Side-chain edits in a nanobody against a Sporadotrichida F5/8 type C domain-containing protein

The target had this sequence: MEVKCATSFDERFDPNNVLNKDSKKFWVTTGLYPHELLIDLGGTKPINEIKFISTGARKIVIEGCKTTNASEFKKVGESKELMNKTGIQNETVRLTDAAPYCLIKFTIQEGWDDFTSVHNIDFN

The starting nanobody had this one: QVQLVETGGGLVQAGGSLRLSCAASGRSLGLLVMAWFRQAPGTEREFVALIDLLTRTHYADSVKGRFVISRDNDKNMAYLQMNSLKSEDTAIYYCGAIDGSYRSYLVKPSDYDYWGQGTQVTVSS

The predicted pose of the binder on its target:
């Protein structure tokens, strides 16, 4: 699995950190919403739900693409409004179309603060 | 390896339009950042436009509002629609590509790994 594209980049907060289970590593967004990650699953992977760990996020949208040419992304899930609490958001989004996918687009559509962080994204 | 071939160049009167095409072969362009550059005689190759994997676009100031970059991943094509052409737009236009990027501002020729051979655009007054 690899992050192929992200809307913001800082070497200290590499977008690929979201695929690492090390809780000390994370991605921090910059700029205007939405903030997006394009994730290559490294082949076709059956996905029923996505779990993520974040801070400052308000709404997450999940899109999936079943082809490696990135020709068509369809919305396959979204979070409810995430709680604005001190500390870590630990959330699960069940896909409305559970299926095998090649690519996932993870979008922070809205946030509570000027920036957000994403510490992990797990695909089940 | 990806091979890029530009078509659609030619002679056009000032104020006219042309559409350039960039055909990719060898692999899908769906996970590539695609860009157009141009080079007039006696100048350096200069950035025109790019489109990234998230379909975001960036344009050189000199072409903003007149040129539109797009892609069709199913046809393995990238395009540059050029409107309101000026004599200053006369150049060889090159299609460039690179594997995905975290950065959306890839405006140097050295940022790109793959290039086409170019297509001539000549704008007469």
């Amino acid at each position: 699995m690899e992050v192929k594209c992200a809307t913001s980049f800082d070497e200290r907060f590499d977008p690929n950190n979201v695929l690492n289970k090390d809780s000390k590593k994370f991605w921090v967004t910059t700029g205007l919403y939405p903030h997006e990650l394009l994730i290559d699953l490294g082949g076709t992977k059956p996905i029923n739900e996505i779990k993520f760990i974040s801070t400052g996020a308000r709404k997450i949208v999940i899109e999936g693409c079943k082809t490696t040419n990135a020709s068509e992304f369809k919305k396959v899930g979204e979070s409810k409004e995430l709680m604005n609490k001190t500390g870590i958001q630990n959330e699960t989004v069940r896909l409305t179309d559970a299926a095998p996918y090649c690519l996932i687009k993870f979008t922070i559509q809205e946030g509570w603060d000027d920036f957000t962080s994403v510490h992990n994204i797990d695909f089940n | 390896q990806v091979q890029l071939v530009e078509t659609g160049g030619g002679l056009v009167q000032a104020g006219g339009s042309l559409r350039l095409s960039c055909a990719a072969s060898g692999r899908s362009l769906g996970l590539l950042v695609m860009a157009w550059f141009r080079q007039a005689p006696g100048t350096e190759r200069e950035f025109v436009a790019l489109i990234d994997l998230l379909t975001r676009t960036h344009y050189a100031d000199s072409v903003k509002g007149r040129f539109v970059i797009s892609r069709d991943n199913d046809k393995n094509m990238a395009y540059l629609q050029m409107n309101s052409l000026k004599s200053e737009d006369t150049a060889i236009y090159y299609c460039g590509a690179i594997d995905g990027s975290y950065r959306s501002y890839l405006v140097k020729p050295s940022d790109y790994d793959y290039w086409g051979q170019g297509t001539q655009v000549t704008v007469s007054s």

The site spanned target strand residues V3 to T7, E36 to D40, L103 and K105, with nearby loops and helical P15 and N16. The nanobody's CDR2 lay against target C5 and its neighbors, CDR3 reached toward F9, and CDR1 and the framework met the loop around N69. Both chains are numbered sequentially, without an antibody scheme. All structures and outcomes were predicted by computer, not measured. Each design was built on, and compared with, the best design so far. Below, edited positions belong to the nanobody and their contact partners to the target.

Design 1 combined S28Y, L54Q and G100D. S28 had rested on N69, L54 on C5, A6, E36 and K105, and G100 had grazed K4. Computed binding fell sharply, and no reliable pose emerged. Polar glutamine may have suited leucine's well-packed position poorly, although either other edit could have been responsible.

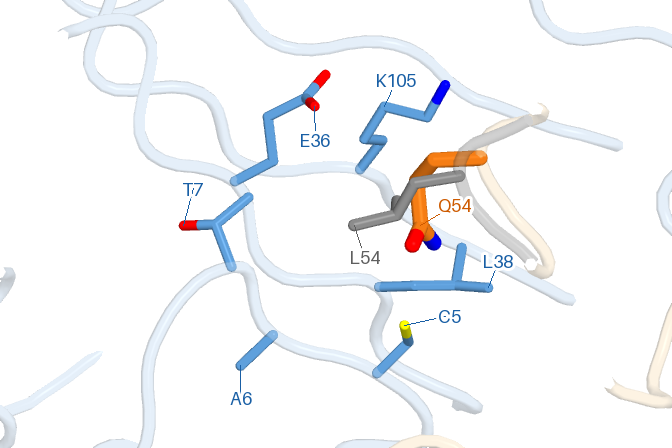
L54Q, overlaid on the earlier pose near target C5, A6, E36 and K105, with the old side chain gray, the new one orange and target residues blue. These views use one predicted model apiece and draw its polar contacts as dashes; only those that persist from model to model count as bonds in the text.

Design 2 made the edits D52N and R103G, where D52 had brushed C5 and R103 had lain against F9. Computed binding was essentially unchanged. N52 settled onto C5 while G103 scarcely reached F9; elsewhere, L54 gained L38 and R56 formed a salt bridge with E36. Gains and losses may have cancelled, and the starting design was kept.

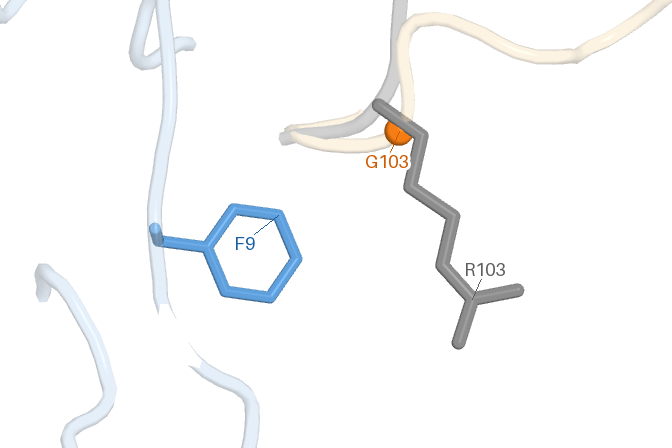
R103G beside target F9.

Design 3 introduced L53P, Y102R and L106P. L53 had touched K4, C5 and L38, and L106 had no lasting contact. Y102 had lain against V3, C5, F9 and P15, hydrogen bonding to N16 and the V3 backbone. The calculation favored this design, which became the best so far. P53 retained only C5, R102 merely skimmed F9, and P106 stayed off the target, but L54 gained L38 and nanobody D99 formed a salt bridge with K4. The prolines may have stiffened the loops usefully, though no edit was isolated.

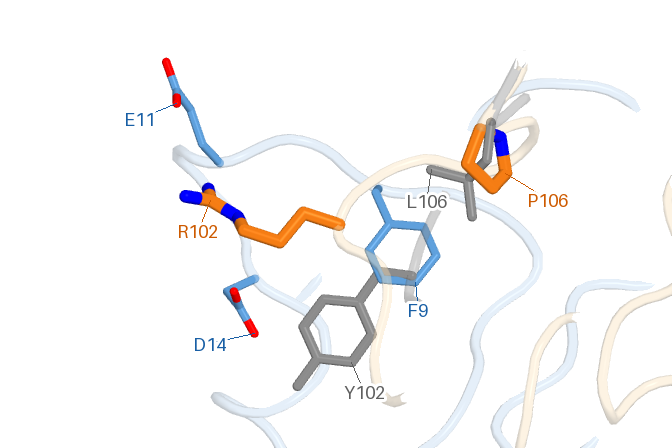
Y102R and L106P, with the old binder laid onto the new pose, and target F9, E11 and D14.

Design 4 carried L54I, S101V and R102G. L54 had contacted C5, A6, E36, L38 and K105, while S101 and R102 had only brushed F9. It was predicted to bind more weakly. V101 made a backbone hydrogen bond with K4 and G102 made only glancing contacts, while I54 lost A6 and K105 and the D99 salt bridge disappeared. Those losses plausibly outweighed the new bond.

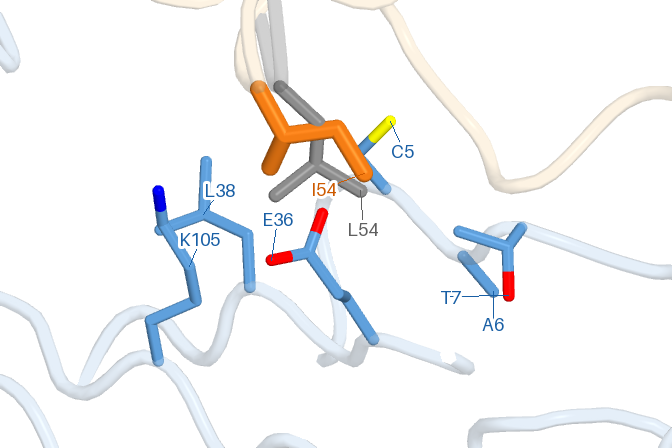
L54I among target C5, A6, E36, L38 and K105.

In design 5, P53W, R56F and R103K replaced residues that had rested on C5, rested on T7 and grazed F9, respectively. The calculation strongly disfavored it and could not place the nanobody with confidence. Two aromatic rings may have overcrowded CDR2.

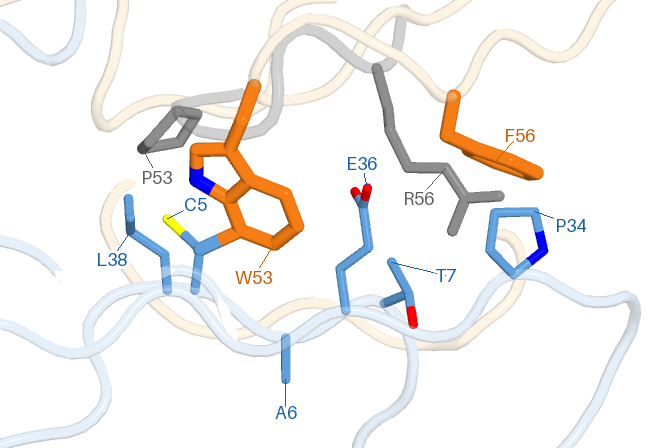
P53W and R56F near target C5, T7, E36 and L38.

Design 6 joined G30F, R56L and S104W. G30 had lightly touched N69 and A70, R56 had lain on T7, and S104 had skimmed S8 and F9. Computed binding dropped steeply, leaving no dependable pose. Large rings might not have fitted where small residues sat, and leucine lacked arginine's charge.

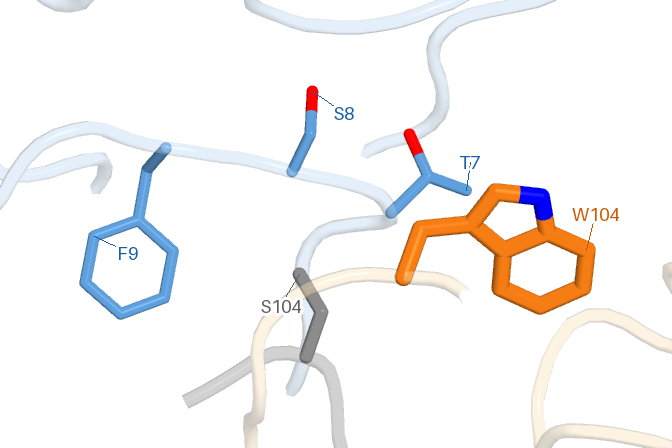
S104W near target T7, S8 and F9.

Design 7 brought together S28Y and G30Y, both beside N69, and L54N, in the patch around C5 and L38. It was predicted to bind much more weakly, and its placement was uncertain. Bulk in CDR1 and lost hydrophobic packing at position 54 were both possible causes.

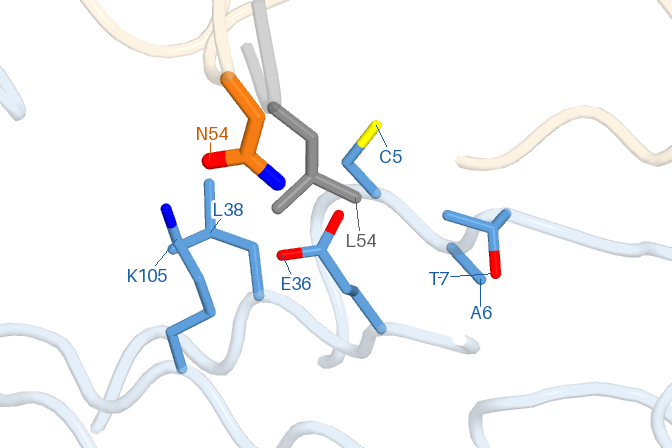
L54N, overlaid on the earlier pose, with target C5, A6, E36, L38 and K105.

Design 8 paired G30M with D99E. G30 had been at the edge of N69 and A70, and D99 had held the salt bridge to K4. Computed binding went far down, with no credible pose. Glutamate kept the charge, so its extra length or the loss of the small, flexible glycine may have mattered.

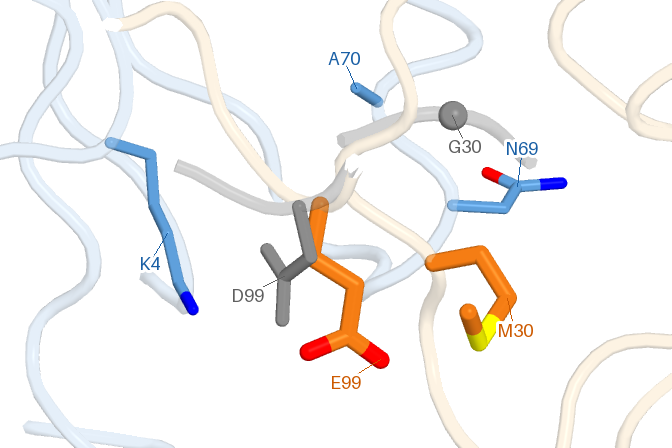
G30M and D99E, overlaid on the earlier pose, with target K4, N69 and A70.

Design 9 comprised D52K, R56N and R103Y, at positions that had leaned on C5, leaned on T7 and brushed F9, respectively. It was heavily disfavored by the calculation, which found no convincing arrangement. A long lysine may have fitted poorly beside C5, or asparagine may have lacked arginine's reach.

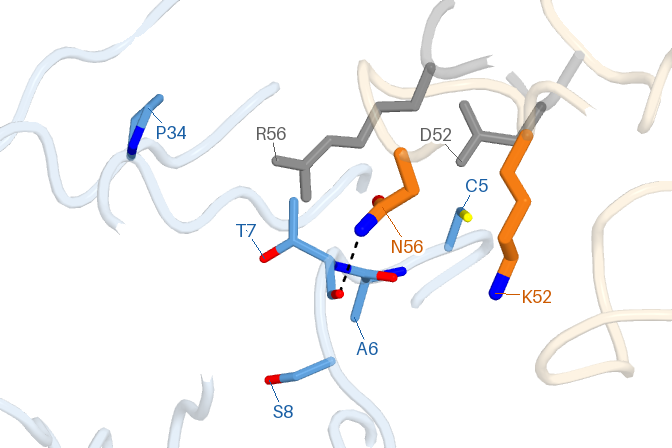
R56N and D52K near target C5, T7 and P34.

Design 10 applied S101P and S104R to two serines that had grazed F9, the latter also S8. Computed binding held about level, and the edits were not retained. P101 nestled against K4, F9 and P15, R104 made no persistent contact, and L54 exchanged L38 for T7. Any benefit from the proline may have been offset by the other changes.

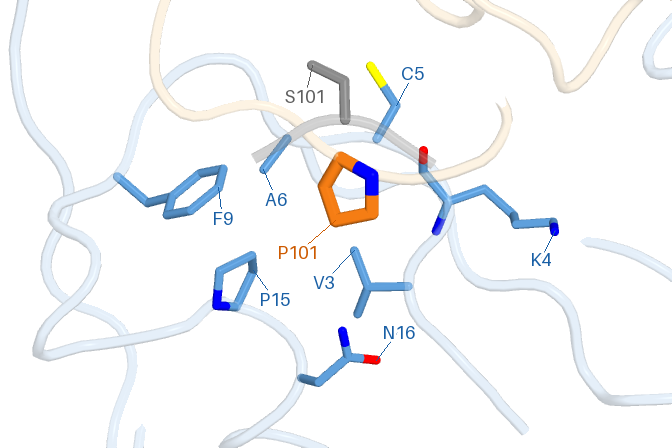
S101P beside target K4, F9 and P15.

Design 11 restored a tyrosine with R102Y and added V107T. R102 had just reached F9, and V107 had no stable contact. The calculation was indifferent, so the best design so far stood. Y102 recovered its hydrogen bonds to V3 and N16 and spread over V3, K4, C5, F9 and P15, while T107 remained off the target. The contacts did not explain why this brought no gain.

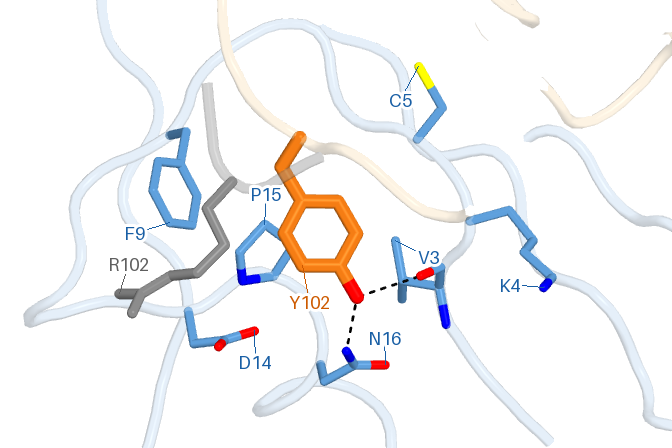
R102Y among target V3, C5, F9, P15 and N16.

Design 12 placed prolines through G30P and S101P, where the old residues had skimmed N69 and A70, and F9, respectively. Much weaker binding was predicted, without a trustworthy pose. Because design 10 had accommodated P101, the likelier cause was G30P, which would restrict the CDR1 backbone.

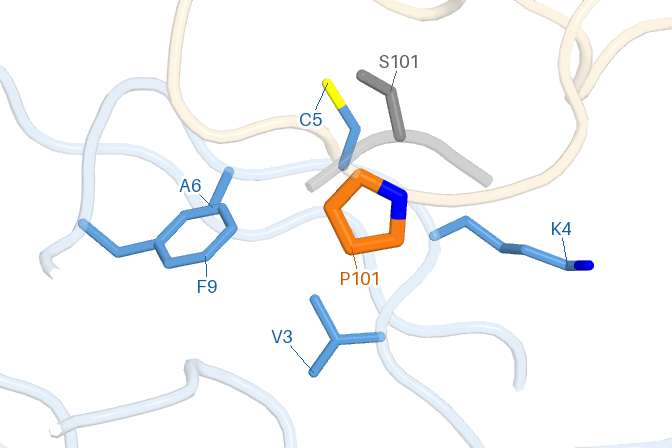
S101P near target V3, K4 and F9.

Design 13 consisted of P53T and S104A. P53 had sat against C5, and S104 had lightly met S8 and F9. Computed binding declined greatly, and the pose was unresolved. Losing either the proline's rigidity or the serine's hydroxyl could have contributed.

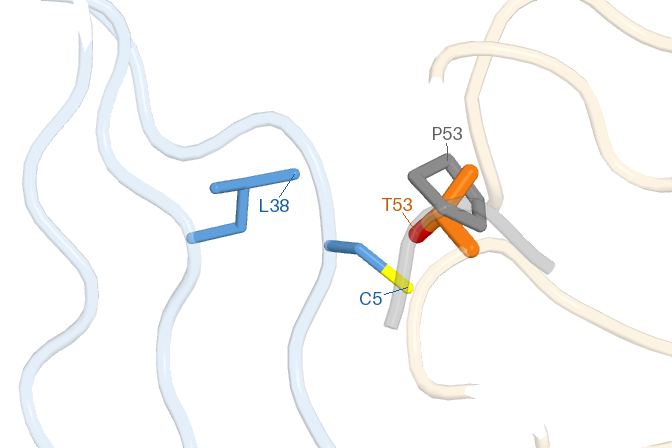
P53T beside target C5 and L38.

Design 14 combined D52G, L54I and R103E. D52 and L54 had both pressed on C5, the leucine also on neighbors including E36 and L38, and R103 had brushed F9. The calculation disfavored it by a wide margin and settled on no clear pose. Design 4 had kept a pose with I54, which suggested an added cost from the glycine or the charge reversal.

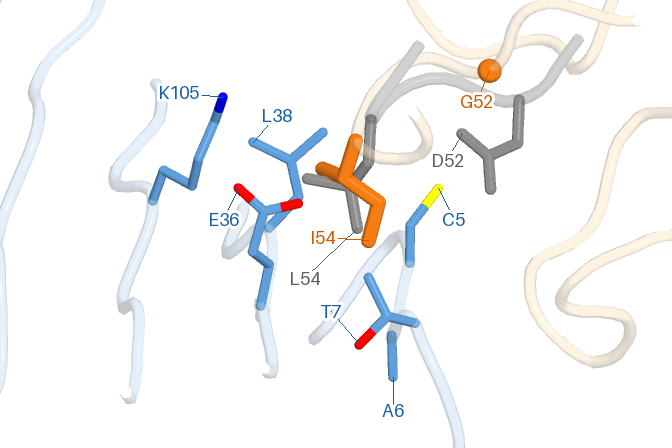
L54I and D52G near target C5, A6, E36 and L38.

Design 15 united D52N and S101P, at positions that had rested on C5 and grazed F9. It was predicted to bind much more tightly and became the best design so far. N52 stayed on C5, and P101 fitted against V3, F9 and P15. L54 gained T7, R56 hydrogen bonded to the P34 backbone, and S104 made a backbone hydrogen bond to E11, while framework N73 and D74 let go of S71. Proline's nonpolar ring probably suited the patch at F9. Both edits had appeared in neutral designs, so the gain may have needed their combination, or the retention of R103 and S104.

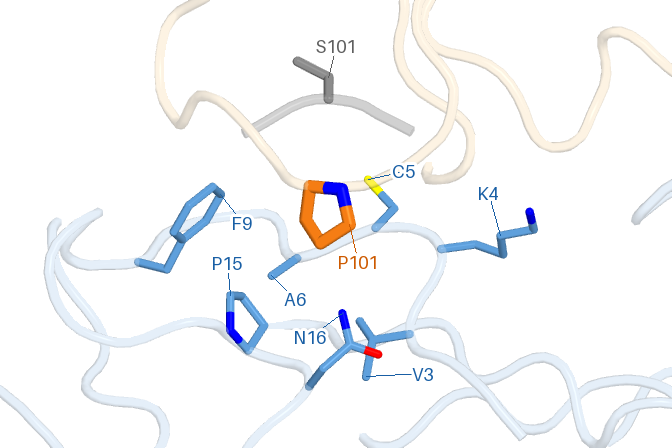
S101P beside target V3, F9 and P15.

Design 16 made the edits R27Q, L54Y and R103Y. R27 had sat near the like-charged K4, L54 had touched C5, A6, T7, E36, L38 and K105, and R103 had skimmed F9 and E11. Computed binding went down sharply, and no pose could be trusted. Tyrosine may have been too large at position 54, masking any relief of charge repulsion.

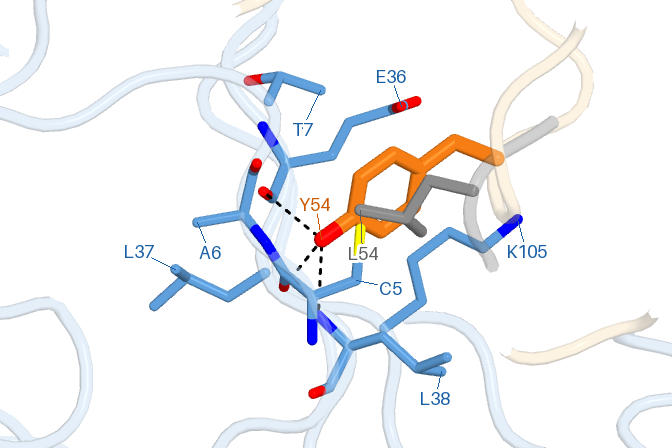
L54Y among target C5, T7, E36, L38 and K105.

The best design overall was design 15, which carried D52N, L53P, S101P, Y102R and L106P and was predicted to bind far more tightly than the start, with a confidently modelled interface. Its sequence was: QVQLVETGGGLVQAGGSLRLSCAASGRSLGLLVMAWFRQAPGTEREFVALINPLTRTHYADSVKGRFVISRDNDKNMAYLQMNSLKSEDTAIYYCGAIDGPRRSYPVKPSDYDYWGQGTQVTVSS

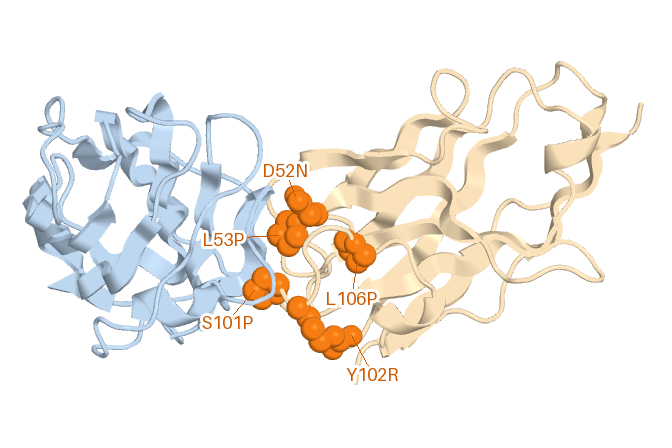
The final complex, with the target pale blue, the nanobody pale orange and side chains that differ from the start as orange spheres.

The predictions favored compact nanobody side chains, N52 and P53, against target C5, and a leucine at position 54 spanning C5 to T7, E36, L38 and K105. In CDR3 they favored a nonpolar proline at 101 against target V3, F9 and P15, and a small polar serine at 104 hydrogen bonding to E11. Complementary charges flanked this packing, nanobody R56 with target E36 and nanobody D99 with target K4, while framework N73 and D74 hydrogen bonded to the target's N69 loop. A tyrosine at 102 offered no evident advantage despite its broad contacts.

Every design that replaced nanobody G30, L54 or R56 was disfavored, as were those with aromatic residues at 28, 53, 103 or 104. These edits always came with others, so their individual costs remained uncertain, but the predictions favored keeping those three residues and avoiding added bulk around them.